Client: My target is an RbsD/FucU domain-containing protein from Salinibacterium: MISAPIIHPPILSALAAAGHKSTIMIADAHFAAATTAGRRATVAYLNFTEGTPLTSDVLATLMQMVPFERYTSMVTPDGFHSPVSAEVEALLGSDVPHDLLEREEFYDLIRGDDLILCIVTGDTRRFANVLVTVGVNTRSTVS

My starting nanobody is: QVQLQESGGGLVQPGGSLRLSCAASGTILSLNVVGWYRQAPGKERELVASINNFGRTYYAESVEGRFTISRDNVKNTLYLQMNSLKPEDTAMYYCRDWTRSSWGQGTQVTVSS

Structure prediction before any mutation:
């Protein structure tokens, strides 16, 4: 067993192949990944039981491995406020750009060629989806 | 074993200041997403502020401009500087390491005259 934050082999392979502007979908348990994710994406199912893992748990773990420069969410129906949106902002920070797209445009990104990985979570909350865009590694090792 | 120990709570008058500390062991806070939650009696636990492994921050609207989250990488300690305290800030405050899914035991903050 490797000593790393992520030990899931298909996820590790996809992350290693990801580059600047590659996208990763972190999907709630309702999302039809098998029929929606683009043909180039690795689809990884982590939804063993209801409520685990949460979308936010997966994002927090991915952030140990990959920098994200922006995130994208789908517009929700009038009057619905997804608690996942607040959790994602808290994880990525308020100054990271957030794109809010209509359903058609959001699904076009998921079906597109830039999607390298779709992770299906056990998060049963409505609209607990987020698309994150891989940035550049800016960690300074110069001092 | 991840261990998070909060301190610095207490009783303070409205308009006063407190600094909360969260000393960590079994985890390196600078590599993780970490933050502060609070829970008032009879209310749900709410996120107050967070800082991620890239140094980016989040503040709840109710505390923005009054509270400052920071991290000391040498001491492996998370801080919450709370200024201009209001009675509405009265709650048990919890340190969380989101990356490790870990919580502290909490420290009580009470703002009253």
């Amino acid at each position: 067993m490797i000593s790393a934050p992520i030990i899931h082999p298909p996820i590790l392979s996809a992350l290693a192949a990801a580059g600047h502007k590659s996208t990763i979908m972190i999907a709630d348990a309702h999302f039809a990944a098998a029929t929606t994710a683009g043909r180039r994406a690795t689809v990884a199912y982590l939804n063993f039981t209801e409520g685990t893992p949460l979308t936010s748990d997966v994002l927090a773990t991915l952030m140990q491995m990959v920098p994200f420069e922006r995130y994208t969410s789908m517009v929700t129906p009038d009057g619905f406020h997804s608690p996942v949106s607040a959790e994602v902002e808290a994880l990525l920070g308020s100054d990271v750009p957030h794109d809010l797209l209509e359903r058609e445009e959001f699904y076009d990104l998921i079906r597109g060629d830039d999607l390298i990985l779709c992770i299906v979570t056990g998060d049963t909350r409505r609209f607990a989806n987020v698309l994150v865009t891989v940035g550049v590694n800016t960690r300074s090792t110069v001092s | 074993q991840v261990q998070l120990q909060e301190s610095g709570g207490g009783l303070v008058q409205p308009g006063g200041s407190l600094r909360l500390s969260c000393a960590a062991s079994g985890t390196i806070l600078s590599l993780n997403v970490v933050g502060w939650y609070r829970q008032a009696p009879g209310k749900e636990r709410e996120l107050v502020a967070s800082i991620n492994n890239f140094g980016r921050t989040y503040y709840a609207e109710s505390v923005e401009g009054r509270f400052t989250i920071s991290r000391d990488n040498v001491k492996n300690t998370l801080y919450l500087q709370m200024n201009s305290l209001k009675p509405e800030d009265t709650a048990m405050y919890y340190c969380r390491d989101w990356t490790r899914s870990s919580w502290g035991q909490g420290t009580q903050v009470t703002v009253s005259s």

Where do they meet?

Consultant: Every structure and binding outcome here is computed, and none is measured. The site spans two target helices, around A60 to Q64 and E89 to L92, and their adjoining loops. Numbered sequentially along the chain, the binder's CDR2 residues S50, N52, N53 and T57 hydrogen-bond to the target backbone. V33 in CDR1 and W98 and T99 in CDR3 rest against the helices.

Client: What is the net effect of T99->F?

Consultant: A large predicted gain in binding. Binder T99 lies against target Q64, whereas phenylalanine covers target A60 and T61, probably burying more of the helix. Binder W98 also reaches target A60 and hydrogen-bonds to D57, though some packing on target M63 and A90 goes. This mutant becomes the best design so far.

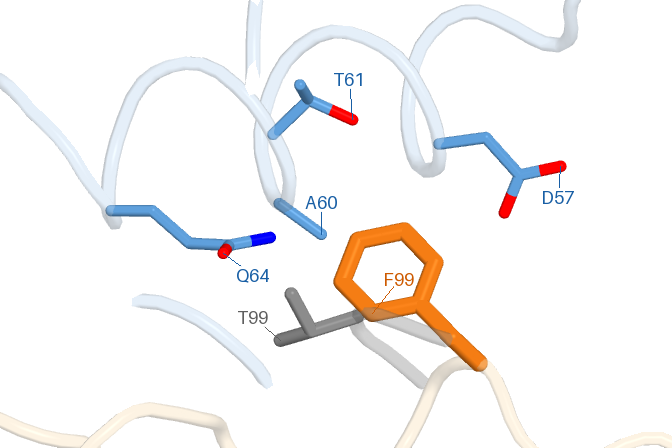
T99->F beside target D57, A60, T61 and Q64, with the old side chain gray, the new one orange and target residues blue. Throughout, dashed lines are the polar contacts of just the one model drawn; a bond that most other predictions lack is treated as absent in the text.

Client: Is the mutant with F54->L, R56->Q and Y58->N a poorer binder?

Consultant: Yes, it is predicted to be far poorer. These CDR2 changes give up packing on target P67, trade a salt bridge with target D95 for a hydrogen bond to S94, and only graze target E89 and A90. The binder shifts toward target A86 and E87, losing backbone hydrogen bonds to A90 and L91. No single change can be blamed.

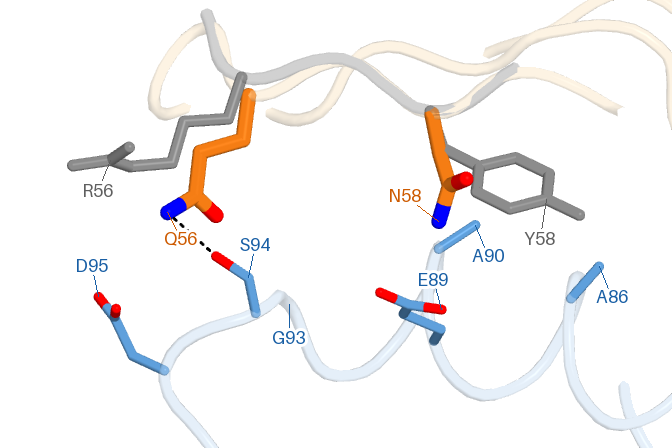
R56->Q and Y58->N near target E89, A90, S94 and D95, with the old binder laid onto the new pose.

Client: Is V33->I harmful or helpful to the complex?

Consultant: Neither; it is modelled as roughly neutral. The longer side chain keeps target L91 and adds A60 and M63, but the extra contact brings no clear benefit. Binder V33 stays.

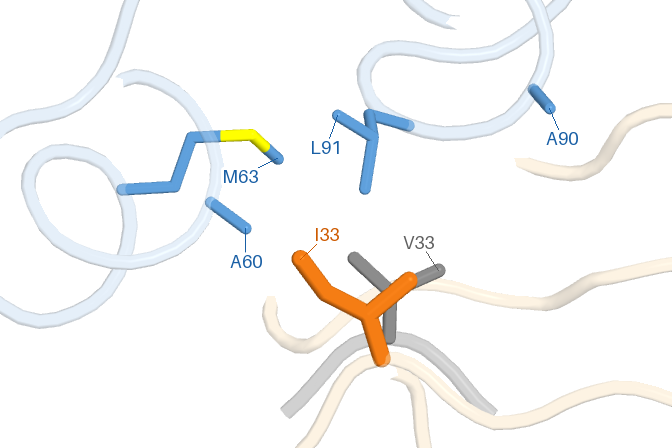
V33->I beside target A60, M63, A90 and L91.

Client: Is the mutant with N32->L, N52->S and R56->Q predicted to bind more strongly?

Consultant: No, far more weakly, and the prediction cannot place it reliably. Binder N32 only brushes the target, but N52 hydrogen-bonds to the backbone of target L91 and L92, and binder R56 pairs with target D95. Serine may be too short, and glutamine lacks the charge.

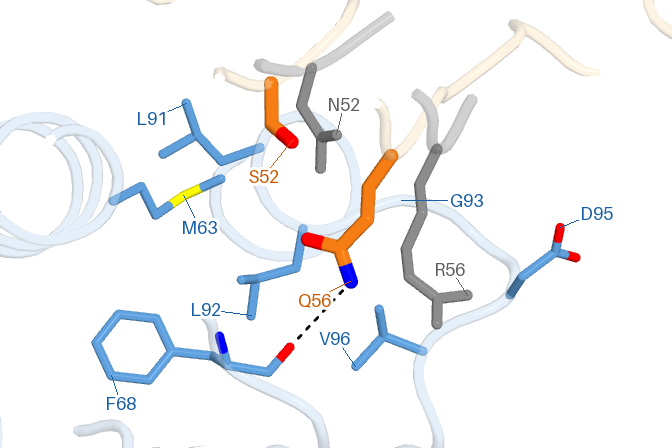
R56->Q and N52->S near target M63, L91, L92, D95 and V96.

Client: What does S50->R do to binding overall?

Consultant: It gives a large predicted loss. Arginine keeps serine's hydrogen bond to the backbone of target A90 and adds packing there, so the contacts do not explain the result.

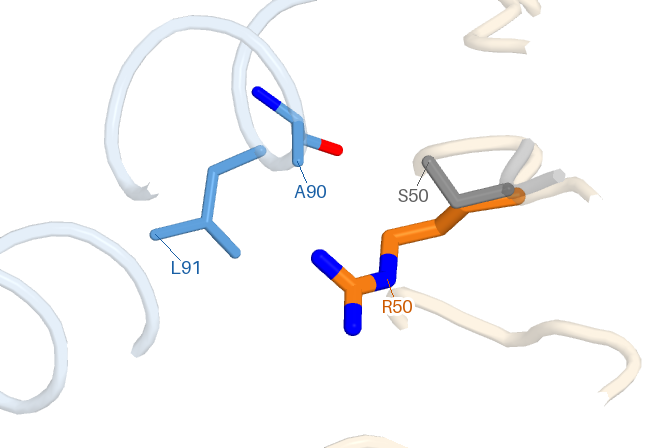
S50->R beside target A90 and L91.

Client: Does S50->I make a poorer binder than the best design so far?

Consultant: Yes, a far poorer one in the prediction, with no dependable placement. Isoleucine has no hydroxyl to bond with target A90, and its branched shape may crowd the site.

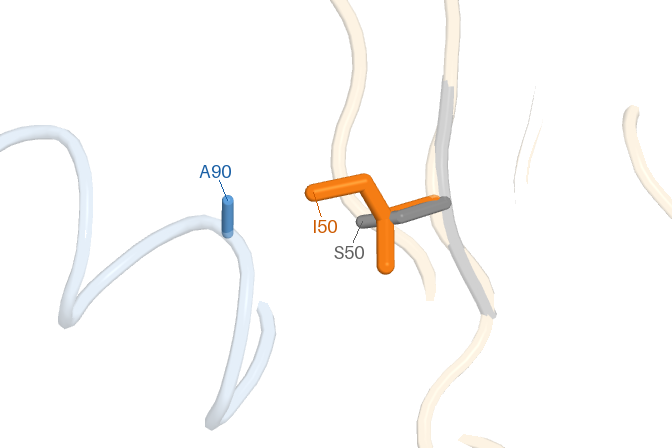
S50->I beside target A90, with the mutant laid onto the earlier design's pose.

Client: Do L31->K, N52->D and F99->R together help or harm?

Consultant: They are predicted to do great harm, leaving the binding position uncertain. Binder L31 hardly meets the target. Aspartate cannot donate the hydrogen bonds that binder N52 can, and arginine puts charge where a ring covers target A60 and T61. Either could contribute.

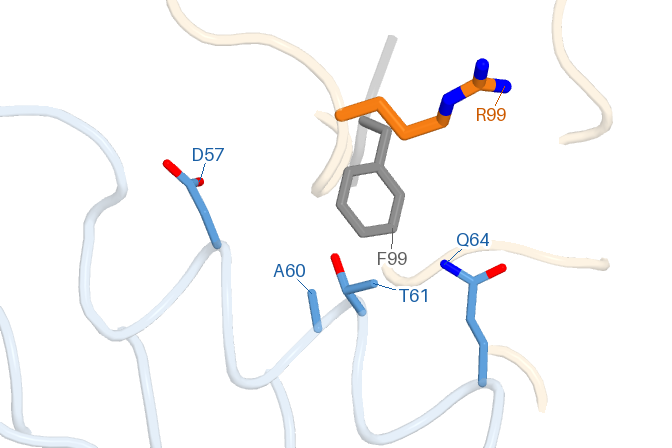
F99->R near target D57, A60, T61 and Q64.

Client: Should N32->Y, S50->K and R56->G strengthen binding?

Consultant: No, expected binding is much weaker, and no convincing complex emerges. Glycine removes the side chain that meets target D95 and V96, while lysine and tyrosine add bulk near target A90 and Q64. Their effects cannot be separated.

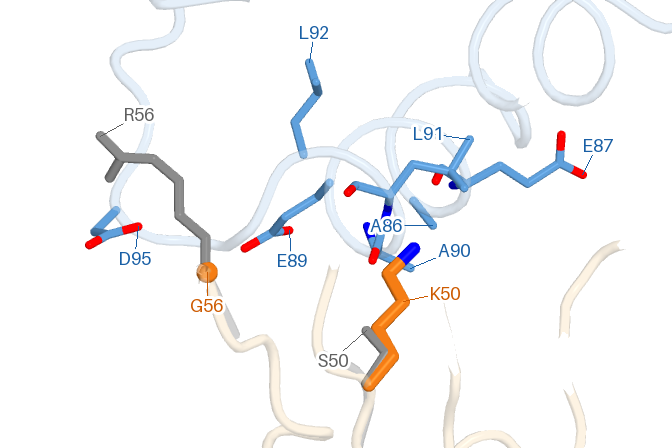
R56->G and S50->K near target E89, A90, L91 and D95, with the mutant laid onto the earlier design's pose.

Client: What is the net effect of F54->M, R56->P and Y58->N?

Consultant: A large computed loss in binding. Contacts with target P67, D95 and V96 disappear, and binder N58 retains only target E89. The binder again slides toward target A86 and E87 and sheds backbone hydrogen bonds, suggesting that the original trio helps hold CDR2 in place.

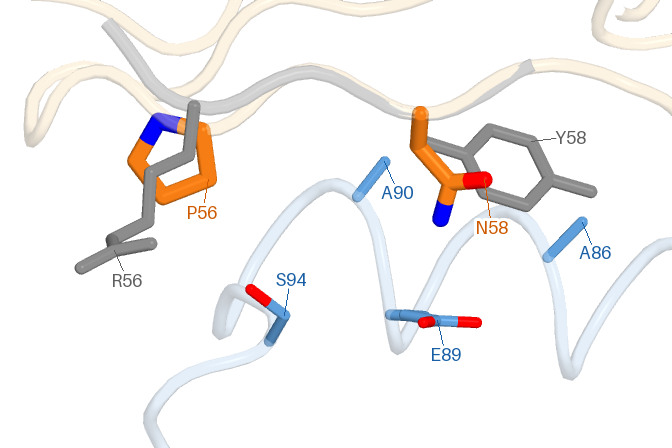
Y58->N and R56->P near target A86, E89, A90 and S94, with the old binder laid onto the new pose.

Client: Is the mutant with F54->T, W98->R and F99->Y a poorer binder?

Consultant: Yes, far poorer by prediction, with no trustworthy arrangement. Binder F54 loses the ring that meets target P67, and W98 the ring against target A60, E87 and L91. Lost nonpolar packing is a plausible cause, though tyrosine's added hydroxyl may matter too.

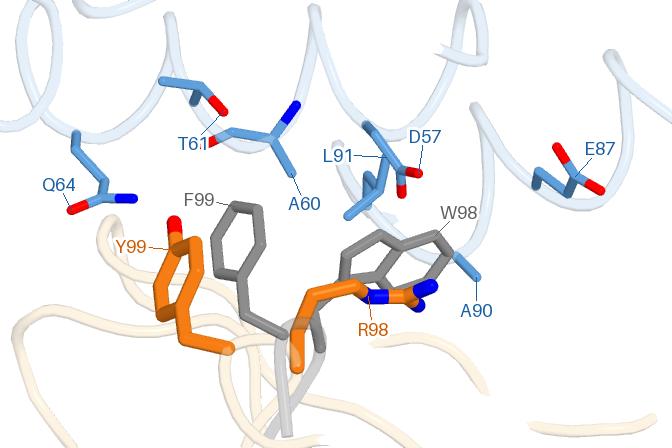
W98->R and F99->Y near target D57, A60, T61 and L91, with the mutant laid onto the earlier design's pose.

Client: Are N53->W, F54->I and W98->V harmful or helpful?

Consultant: Very harmful in the model, which finds no reliable fit. Tryptophan replaces the small residue bonded to the backbone of target M63, isoleucine replaces the ring on target P67, and valine probably cannot span target D57 to L91 as binder W98 does.

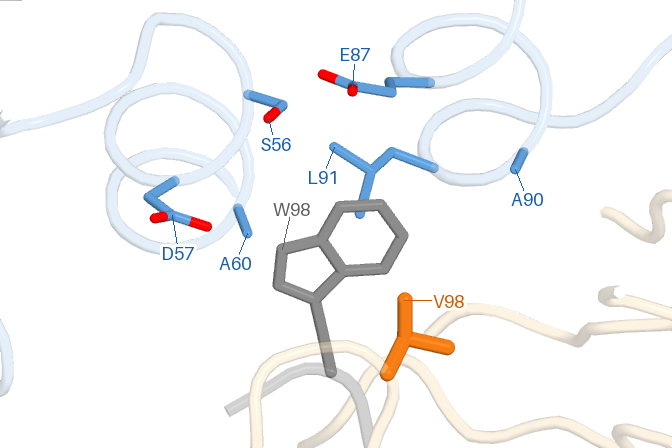
W98->V near target D57, A60, E87 and L91, with the mutant laid onto the earlier design's pose.

Client: Is the N53->S mutant predicted to bind more strongly?

Consultant: No, it is predicted to bind more weakly. Serine hydrogen-bonds to target R139 instead of the backbone of target M63, apparently a poor exchange. The best design so far still carries only T99->F.

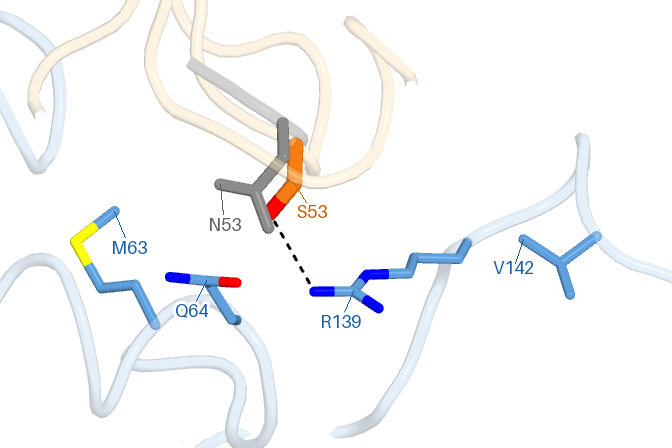
N53->S near target M63, Q64, R139 and V142.

Client: Where do V33->I, N53->M and F54->Y leave binding overall?

Consultant: With a predicted gain, and all three are carried forward. Binder I33 adds contact with target A60 and M63, and binder M53 lies along target M63 and Q64. Binder Y54 keeps target P67 and takes over the hydrogen bond to the M63 backbone, perhaps freeing position 53 for packing. V33->I is neutral alone, so the gain probably involves the other changes.

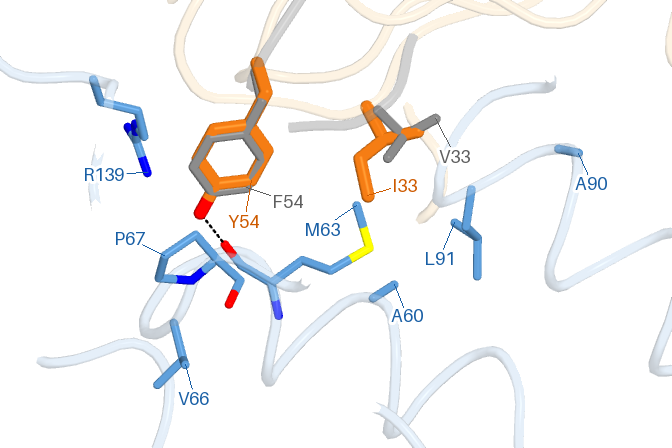
F54->Y and V33->I near target A60, M63, V66, P67 and L91.

Client: Do I28->D, S50->R and G55->D make a poorer binder?

Consultant: No, a better one in the prediction, and it becomes the best design so far. Neither aspartate has a lasting target contact. Binder R50 bonds to and presses against target A90, just as when it fares badly alone. Binder Y54 gains packing on target M63, while CDR3 loses its contacts with target D57 and T61. The contacts leave the reversal unexplained; the added negative charges or the previous changes may accommodate arginine.

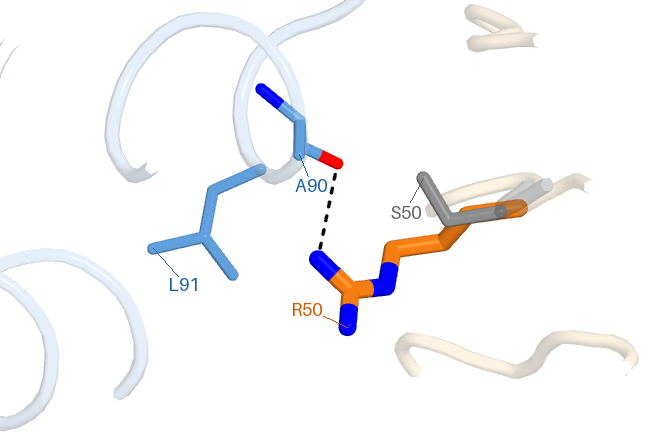
S50->R beside target A90 and L91.

Client: Do R50->S, M53->F and F99->S help or harm?

Consultant: They greatly harm predicted binding and are not kept. Binder S50 still holds target A90, and binder F53 meets target M63, Q64 and R139. But binder S99 leaves target A60 and scarcely reaches Q64, and binder Y54 loses its backbone hydrogen bonds to target M63 and V66. Either loss could matter.

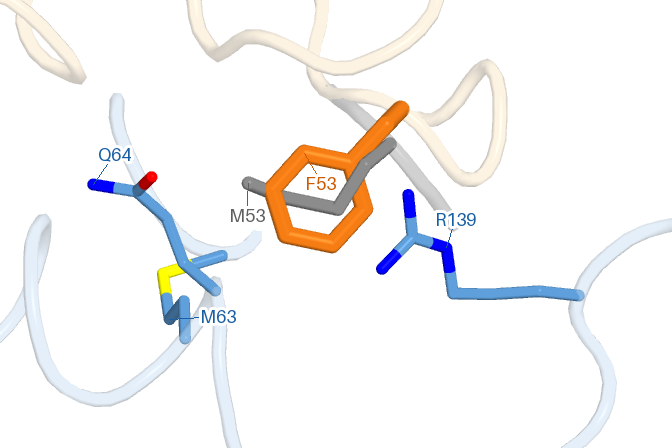
M53->F beside target M63, Q64 and R139.

Client: Which design is best overall?

Consultant: The one with I28->D, V33->I, S50->R, N53->M, F54->Y, G55->D and T99->F. It has a confidently modelled interface and is predicted to bind far better than the start: QVQLQESGGGLVQPGGSLRLSCAASGTDLSLNIVGWYRQAPGKERELVARINMYDRTYYAESVEGRFTISRDNVKNTLYLQMNSLKPEDTAMYYCRDWFRSSWGQGTQVTVSS

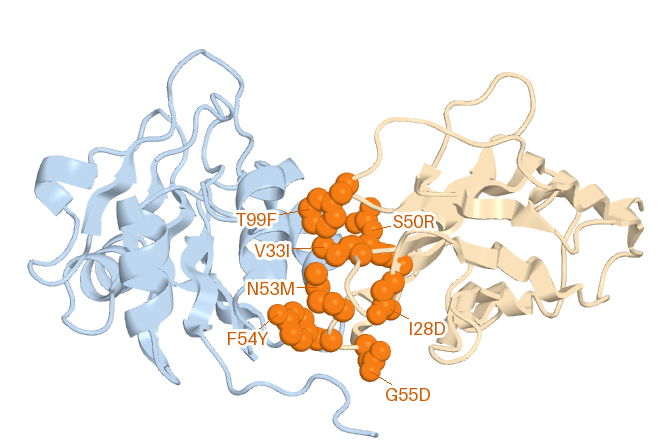
The whole final complex, with the target pale blue, the binder pale orange and side chains that differ from the start as orange spheres.

Client: What does this target want from a binder?

Consultant: The predictions favor nonpolar cover on its helices and hydrogen bonds to its exposed backbone. The clearest case is binder F99 over target A60, the only gain traced to a single change. Binder W98 and I33 extend that cover to target L91, and binder M53 to target M63 and Q64.

In CDR2, the favored design has N52's amide bonded to target L91 and L92, the T57 backbone paired with target S94, and Y54 offering a ring to target P67 and a hydroxyl to target M63 and V66. It keeps the long R56 against target V96 and the aromatic Y58 on target E89 and A90.

The predictions disfavor stripping the rings from binder positions 54, 58, 98 and 99 or replacing N52 or R56, although that evidence comes from combined changes. Serine at 53 and isoleucine at 50 each fare worse alone, and arginine at 50 is favored only alongside other changes.